Student: The target is a PaaI family thioesterase from Gleimia hominis: MDATVMGALAHKMGIELVDLSAEGGYATMPVEGNTQPIGLLHGGASAVLAEQLGSLVARANAPKGKTAVGIELNVTHHSSARSGRVHARAQTLKAGRSLVATQIQIRDDADQLCASARLTCMLIDAPKN

The starting minibinder is: MELIKENKNFRVAAYPLSGGRFFVNLLIKKTEQTVVWKVKAKKGVLSKEEKEEIIKAARKYYKELQ

Modelled complex:
Amino acid sequence: MDATVMGALAHKMGIELVDLSAEGGYATMPVEGNTQPIGLLHGGASAVLAEQLGSLVARANAPKGKTAVGIELNVTHHSSARSGRVHARAQTLKAGRSLVATQIQIRDDADQLCASARLTCMLIDAPKN
Amino acid sequence: MELIKENKNFRVAAYPLSGGRFFVNLLIKKTEQTVVWKVKAKKGVLSKEEKEEIIKAARKYYKELQ
Repeated sequence: MDATVMGALAHKMGIELVDLSAEGGYATMPVEGNTQPIGLLHGGASAVLAEQLGSLVARANAPKGKTAVGIELNVTHHSSARSGRVHARAQTLKAGRSLVATQIQIRDDADQLCASARLTCMLIDAPKN
Repeated sequence: MELIKENKNFRVAAYPLSGGRFFVNLLIKKTEQTVVWKVKAKKGVLSKEEKEEIIKAARKYYKELQ
């Protein structure tokens, strides 16, 4: 399959994939619908965005017959976002035989750093089907 | 966003990018999976023929994920 597939959680959160390669990726997500009770972007929503994009980048590094599963995610929250969209950009730090490490920065529409993340994925045999 | 086709099983929409490119989304309603791929419109706007090719690709991906 020469297309990218995202699951129900990405759809529910409004995650949009903008670009993807073995070297990195770019995705966005709305603040609206992903807020904590005071109306700021939920820190957990940022974590989902980072995991989704980082996993897609890791999978883009996987050989045929392999896929990537996240095994460790670290997220630091730097600033709040109240409106608009947040923009996640990922870069591959290392693509080894068994592990792919990525870093992700999440910024708001004003280019203010909202979160930074690192994701480690393990390369495994792709599931049947 | 331009809606290209929708029925009870799936929805296909195109989102414009720069340079006459589009990000095409196939939403499979049963599983809420989204299949995403890029296309480029020869004249910057998707022609009828280009939309038909998008629908053909969407049906192929839909079948592959059943």

Where do they meet?

Tutor: Along the target's N-terminal stretch. Binder strand 4 pairs with it, Thr34 and Val36 making backbone hydrogen bonds to target Met6 and Thr4. Binder Tyr61 and Leu65 cover target Met1, while binder Phe23 lies against target Leu17 and Val18. All structures and binding effects here are computed inferences, not observations.

Student: In round one, should E32M with Y61F bind less well than the start?

Tutor: Yes, weaker binding is anticipated, with no reliable pose. The substitutions remove the hydroxyl of binder Tyr61 and the salt bridge from binder Glu32 to target Lys12; either might matter.

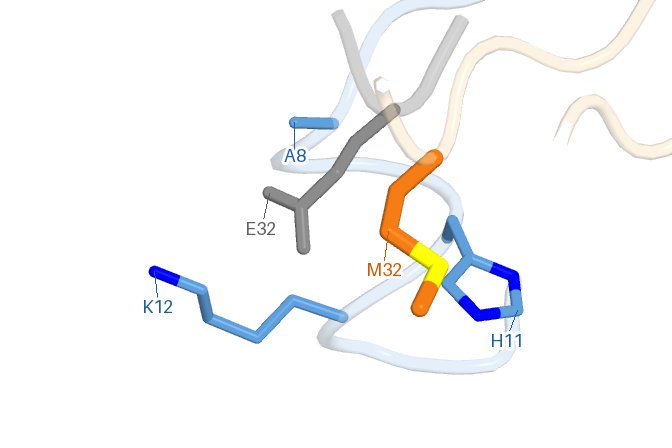
E32M near target Ala8, His11 and Lys12, with the old side chain gray, the new orange and target residues blue. These views use one predicted model apiece and draw its polar contacts as dashes; the text goes by what most predictions agree on, which may be fewer bonds.

Student: Do M1R and S18R make a better or a worse binder?

Tutor: A better one, by prediction, and it becomes the running best. Binder Met1 had no stable contact, whereas Arg1 forms a salt bridge with target Glu16. That probably explains the gain, since binder Arg18 makes no lasting contact.

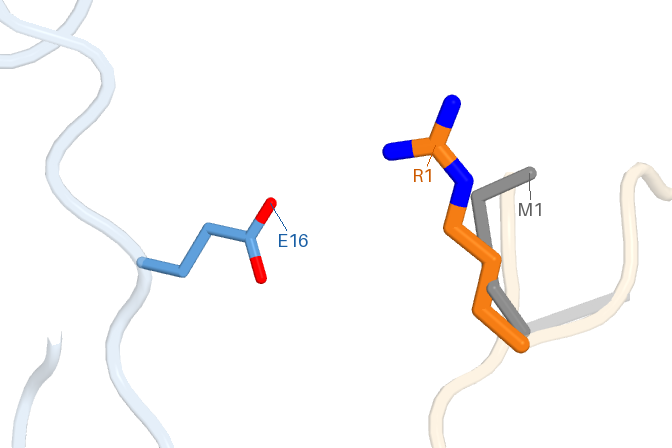
M1R near target Glu16, with the old binder laid onto the new pose.

Student: Is L27M with Q33V neutral?

Tutor: No, it's predicted to be very detrimental, leaving no credible pose. Binder Leu27 rested on target His11, and binder Gln33 grazed target Val5 and Met6. Flexible methionine may support the histidine less well.

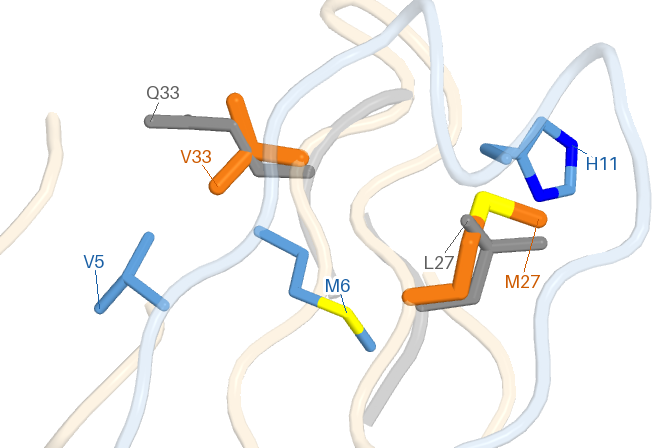
Q33V and L27M near target Val5, Met6 and His11.

Student: How do K29F, Y61F and K63E look?

Tutor: Poor; modelled binding deteriorates. Binder Phe61 covers target Met1 and Ala3 as tyrosine did, and the other two positions stay off the target, so the contacts don't explain it.

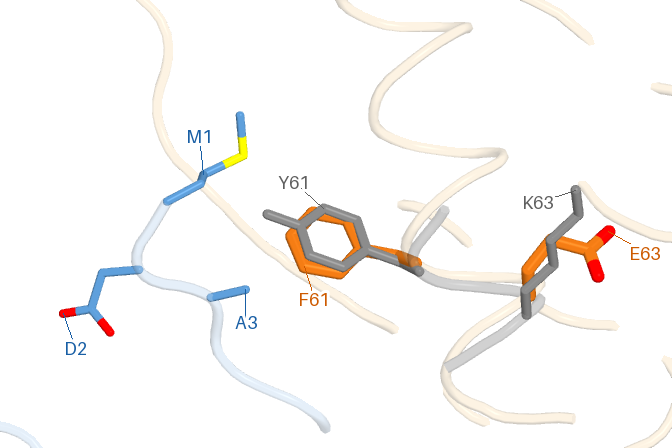
Y61F and K63E with target Met1, Asp2 and Ala3.

Student: Does E32Q with V36F make a better binder?

Tutor: No, a much worse one is predicted, and docking becomes uncertain. Binder position 32, beside target Ala8 and His11, loses its charge, while a bulky ring enters the paired strand.

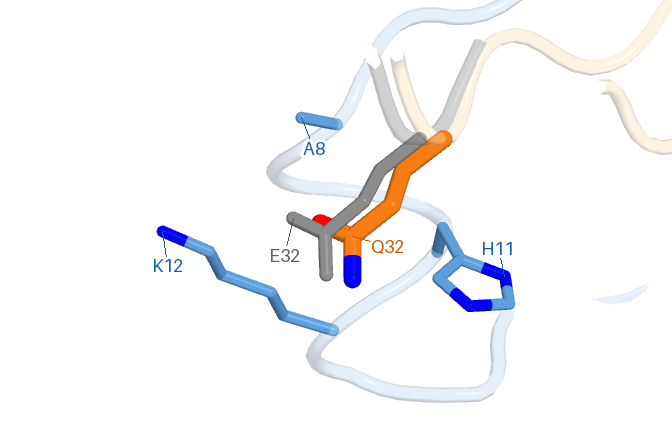
E32Q near target Ala8, His11 and Lys12.

Student: Characterise the outcome of R11K, E32K and E64D.

Tutor: Impaired binding is predicted. Binder Lys32 still touches target Ala8 and His11 but puts positive charge near target Lys12, which may be unfavorable. Binder positions 11 and 64 lose faint contacts, although binder Lys38 gains a hydrogen bond to the backbone of target Leu20.

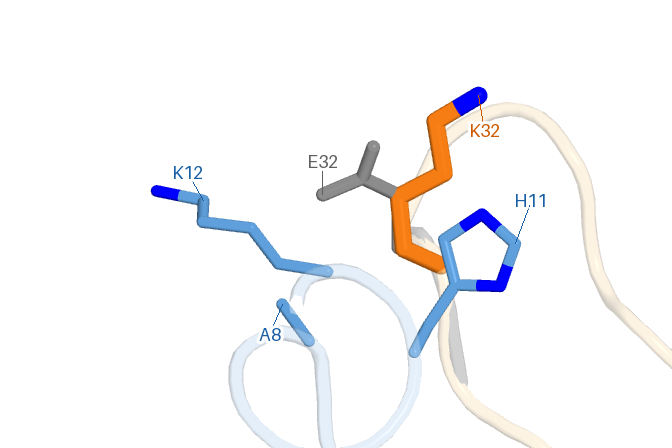
E32K near target Ala8, His11 and Lys12.

Student: Would you anticipate weaker binding from L27W with E32S?

Tutor: Yes, far weaker, and the model finds no convincing placement. Both binder positions leaned on target His11; enlarging one and shrinking the other may spoil that fit.

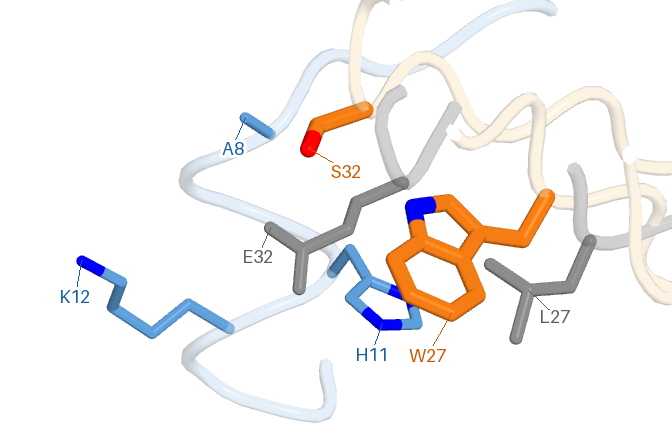
E32S and L27W near target Ala8, His11 and Lys12.

Student: Better or worse with E32H, Q33M and Y61M?

Tutor: Much worse, computationally, with no dependable pose. Binder Glu32's acid and Tyr61's ring over target Met1 and Ala3 disappear together, so blame can't be assigned.

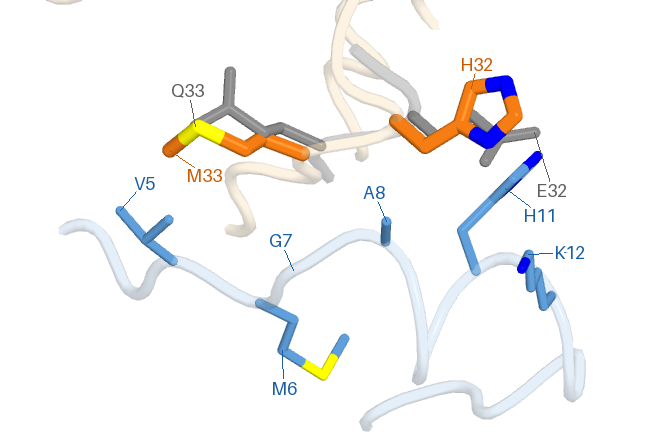
E32H and Q33M near target Val5, Met6, Gly7, Ala8, His11 and Lys12.

Student: Is E32Q with V36Q a neutral change?

Tutor: No, it's expected to be highly detrimental, again without a settled pose. E32Q is shared with round five, but both rounds also replace binder Val36, whose branched side chain favors strands.

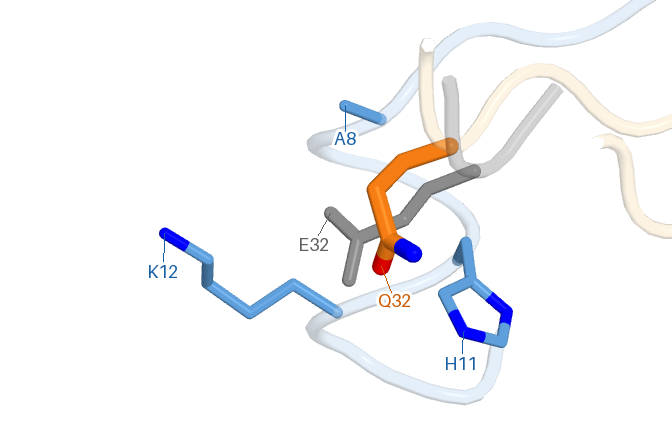
E32Q beside target Ala8, His11 and Lys12.

Student: How does F23Y with E32W look?

Tutor: Poor; predicted binding declines. Binder Tyr23 keeps phenylalanine's contacts and adds a hydrogen bond to the backbone of target Leu20, while binder Trp32 spreads onto target Lys12. The added contacts don't account for the decline; losing the acid might.

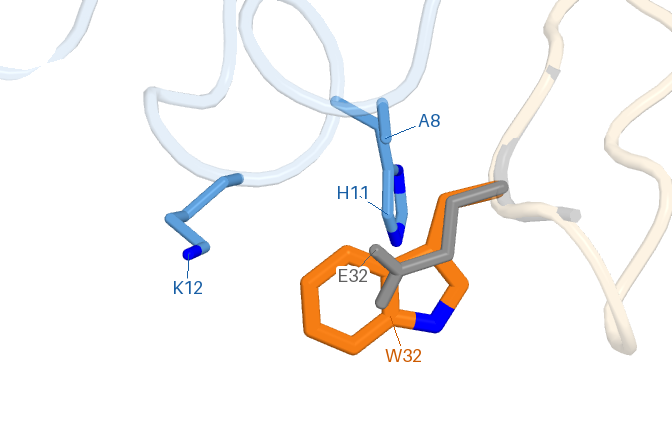
E32W near target Ala8, His11 and Lys12.

Student: Do R11S, V36H and L65Y improve the binder?

Tutor: No, the prediction is worse. Binder His36 keeps the strand pairing, adds a hydrogen bond to target Thr4 and touches target Met6 and Leu17. However, binder position 65 trades target Met1 for Val5, and binder Arg1 loses its bridge to target Glu16, perhaps outweighing those gains.

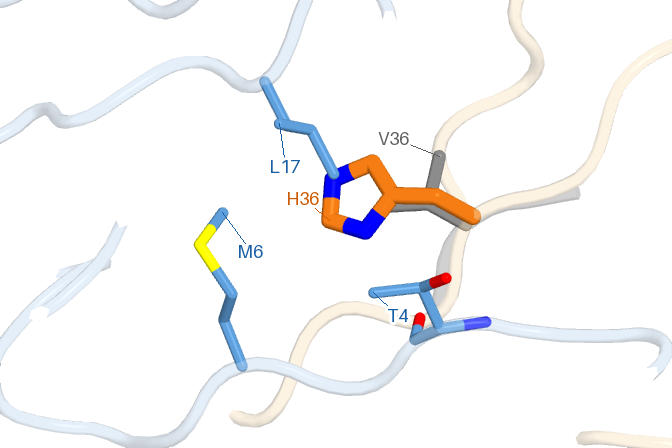
V36H near target Thr4, Met6 and Leu17.

Student: Characterise Y15R, Q33W and T34V.

Tutor: Essentially unchanged binding is predicted, so the running best stays. Binder Arg15 shifts from target Glu16 to Leu17 and Val18, and binder Trp33 lies on target Val5 and Gly7. Binder Val34, branched like threonine, keeps the backbone bond and touches target His11.

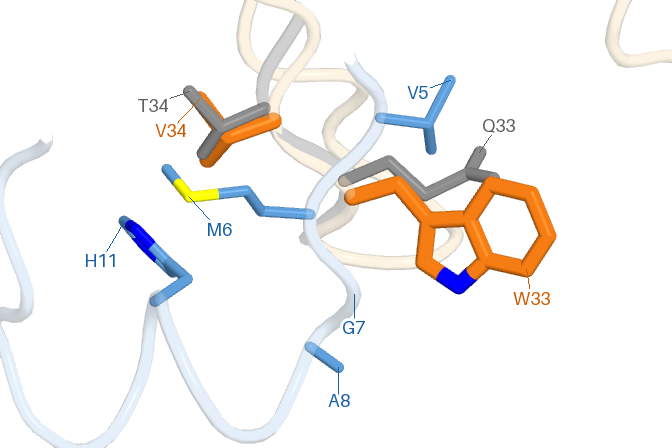
T34V and Q33W near target Val5, Met6, Gly7, Ala8 and His11.

Student: Should F23R with L27P bind less well than the running best?

Tutor: No, far better binding is anticipated, and both carry forward. Binder Arg23 still lies along target Leu17 and Val18, but adds a hydrogen bond to Val18's backbone and a salt bridge with target Asp19, which binder Lys38 relinquishes. Binder Pro27 only brushes target His11, so arginine, with its greasy stem and charged tip, is the likelier cause.

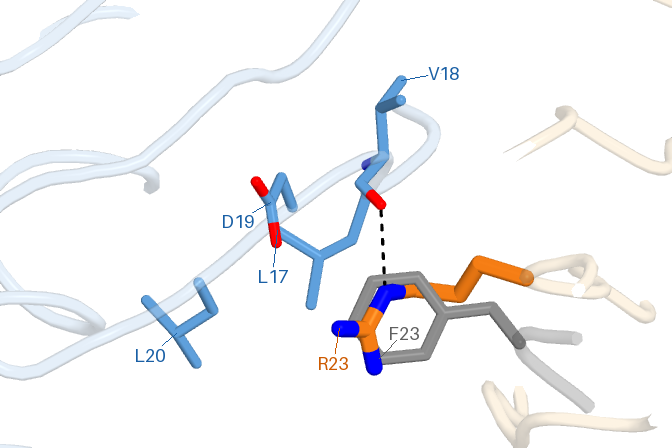
F23R near target Leu17, Val18, Asp19 and Leu20.

Student: Do Y15A, P27L and W37F leave it better or worse?

Tutor: Better, in the model, giving a new running best. Binder Leu27 regains target His11, and binder Phe37 sits on target Ala3, which tryptophan only skimmed. Ala15 gives up the binder tyrosine's contacts with target Glu16, Val18 and Thr28, perhaps making room: binder Arg23 now pairs with Glu16, and Lys38 again with target Asp19.

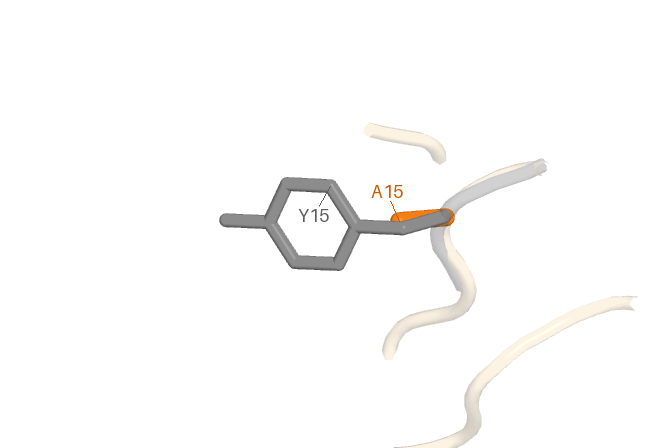
Y15A, with the old binder laid onto the new pose and no target residue close enough to draw.

Student: Are V35N, F37K and Y61K neutral?

Tutor: No, they're predicted to be severely detrimental, with no trustworthy pose. Polar side chains replace three binder residues facing target Met1, Ala3 and Val5, probably dismantling a hydrophobic patch.

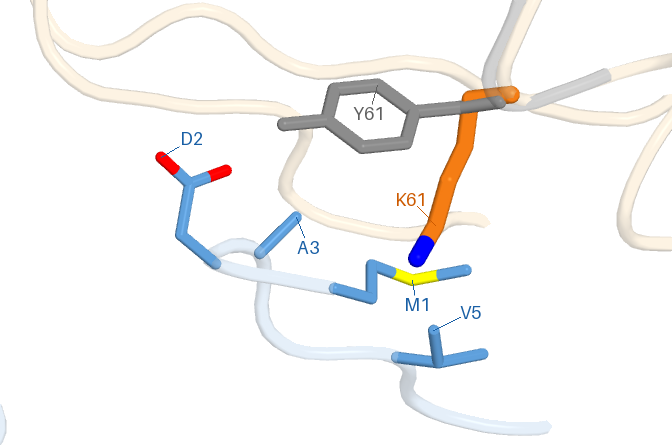
Y61K near target Met1, Asp2, Ala3 and Val5, with the variant laid onto the earlier pose.

Student: How does R23W with T34N look?

Tutor: Very poor; computed binding drops sharply. Binder Trp23 covers target Leu17 through Leu20 but cannot form arginine's salt bridge with target Glu16. Binder Asn34 keeps the backbone bond, though asparagine generally suits strands less well.

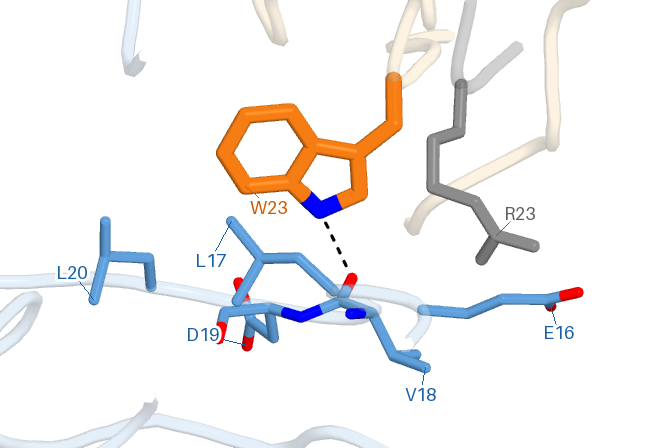
R23W near target Glu16, Leu17, Val18, Asp19 and Leu20.

Student: Does R1F with V35E make it a better binder?

Tutor: No, it's predicted to be far worse, and its position is unresolved. Binder Phe1 cannot pair with target Glu16, and binder Glu35 brings charge beside nonpolar target Ala3 and Val5.

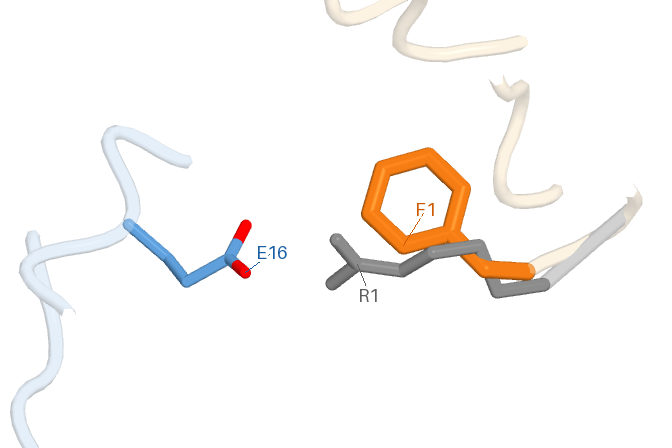
R1F near target Glu16, with the variant laid onto the earlier pose.

Student: Characterise T34W with L65W.

Tutor: Greatly impaired binding is expected, with no clear pose. Tryptophan may be too large where binder Thr34 paired with target Met6, or where binder Leu65 met target Met1 and Val5.

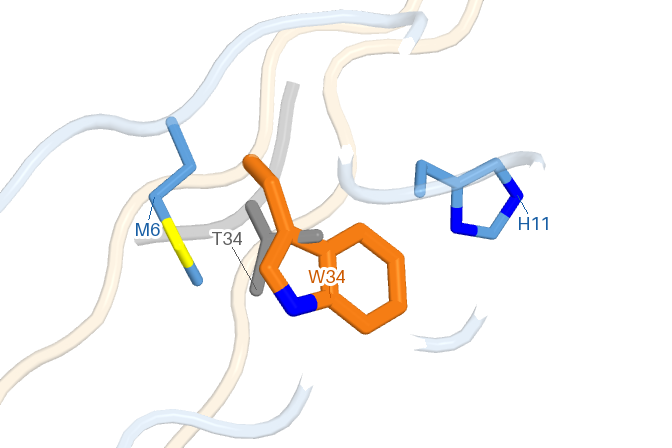
T34W near target Met6 and His11.

Student: Which design is best overall?

Tutor: The one from round fourteen, predicted to bind far better than the start, with a confident interface. It carries M1R, Y15A, S18R, F23R and W37F: RELIKENKNFRVAAAPLRGGRFRVNLLIKKTEQTVVFKVKAKKGVLSKEEKEEIIKAARKYYKELQ

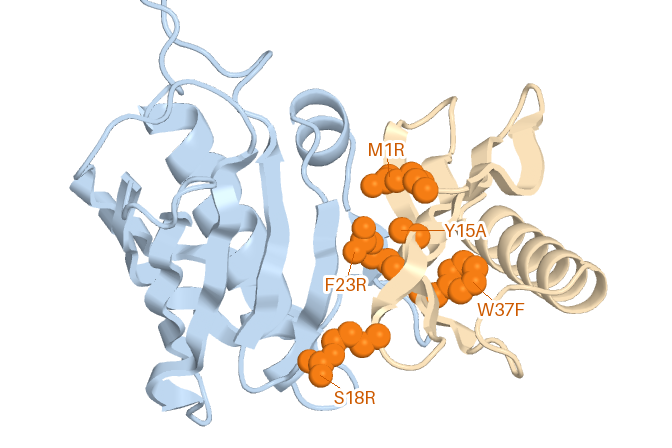
The final complex, target pale blue and binder pale orange, with side chains that differ from the start as orange spheres.

Student: So what does this target want?

Tutor: The predictions favor positive charge facing its acids: binder Arg1 and Arg23 at target Glu16, and binder Lys38 at target Asp19. They favor compact, branched residues at binder positions 34 and 36, pairing backbones with target Met6 and Thr4. Binder Phe37, Tyr61 and Leu65 supply hydrophobic cover for target Met1, Ala3 and Val5, while binder Leu27 and Glu32 meet target His11, the glutamate also bridging to target Lys12.

They disfavor replacing binder Glu32, putting charge into the hydrophobic patch, and swapping the interface arginines for aromatics, even when contacts multiply. Because substitutions always came in groups, each of these preferences remains an inference.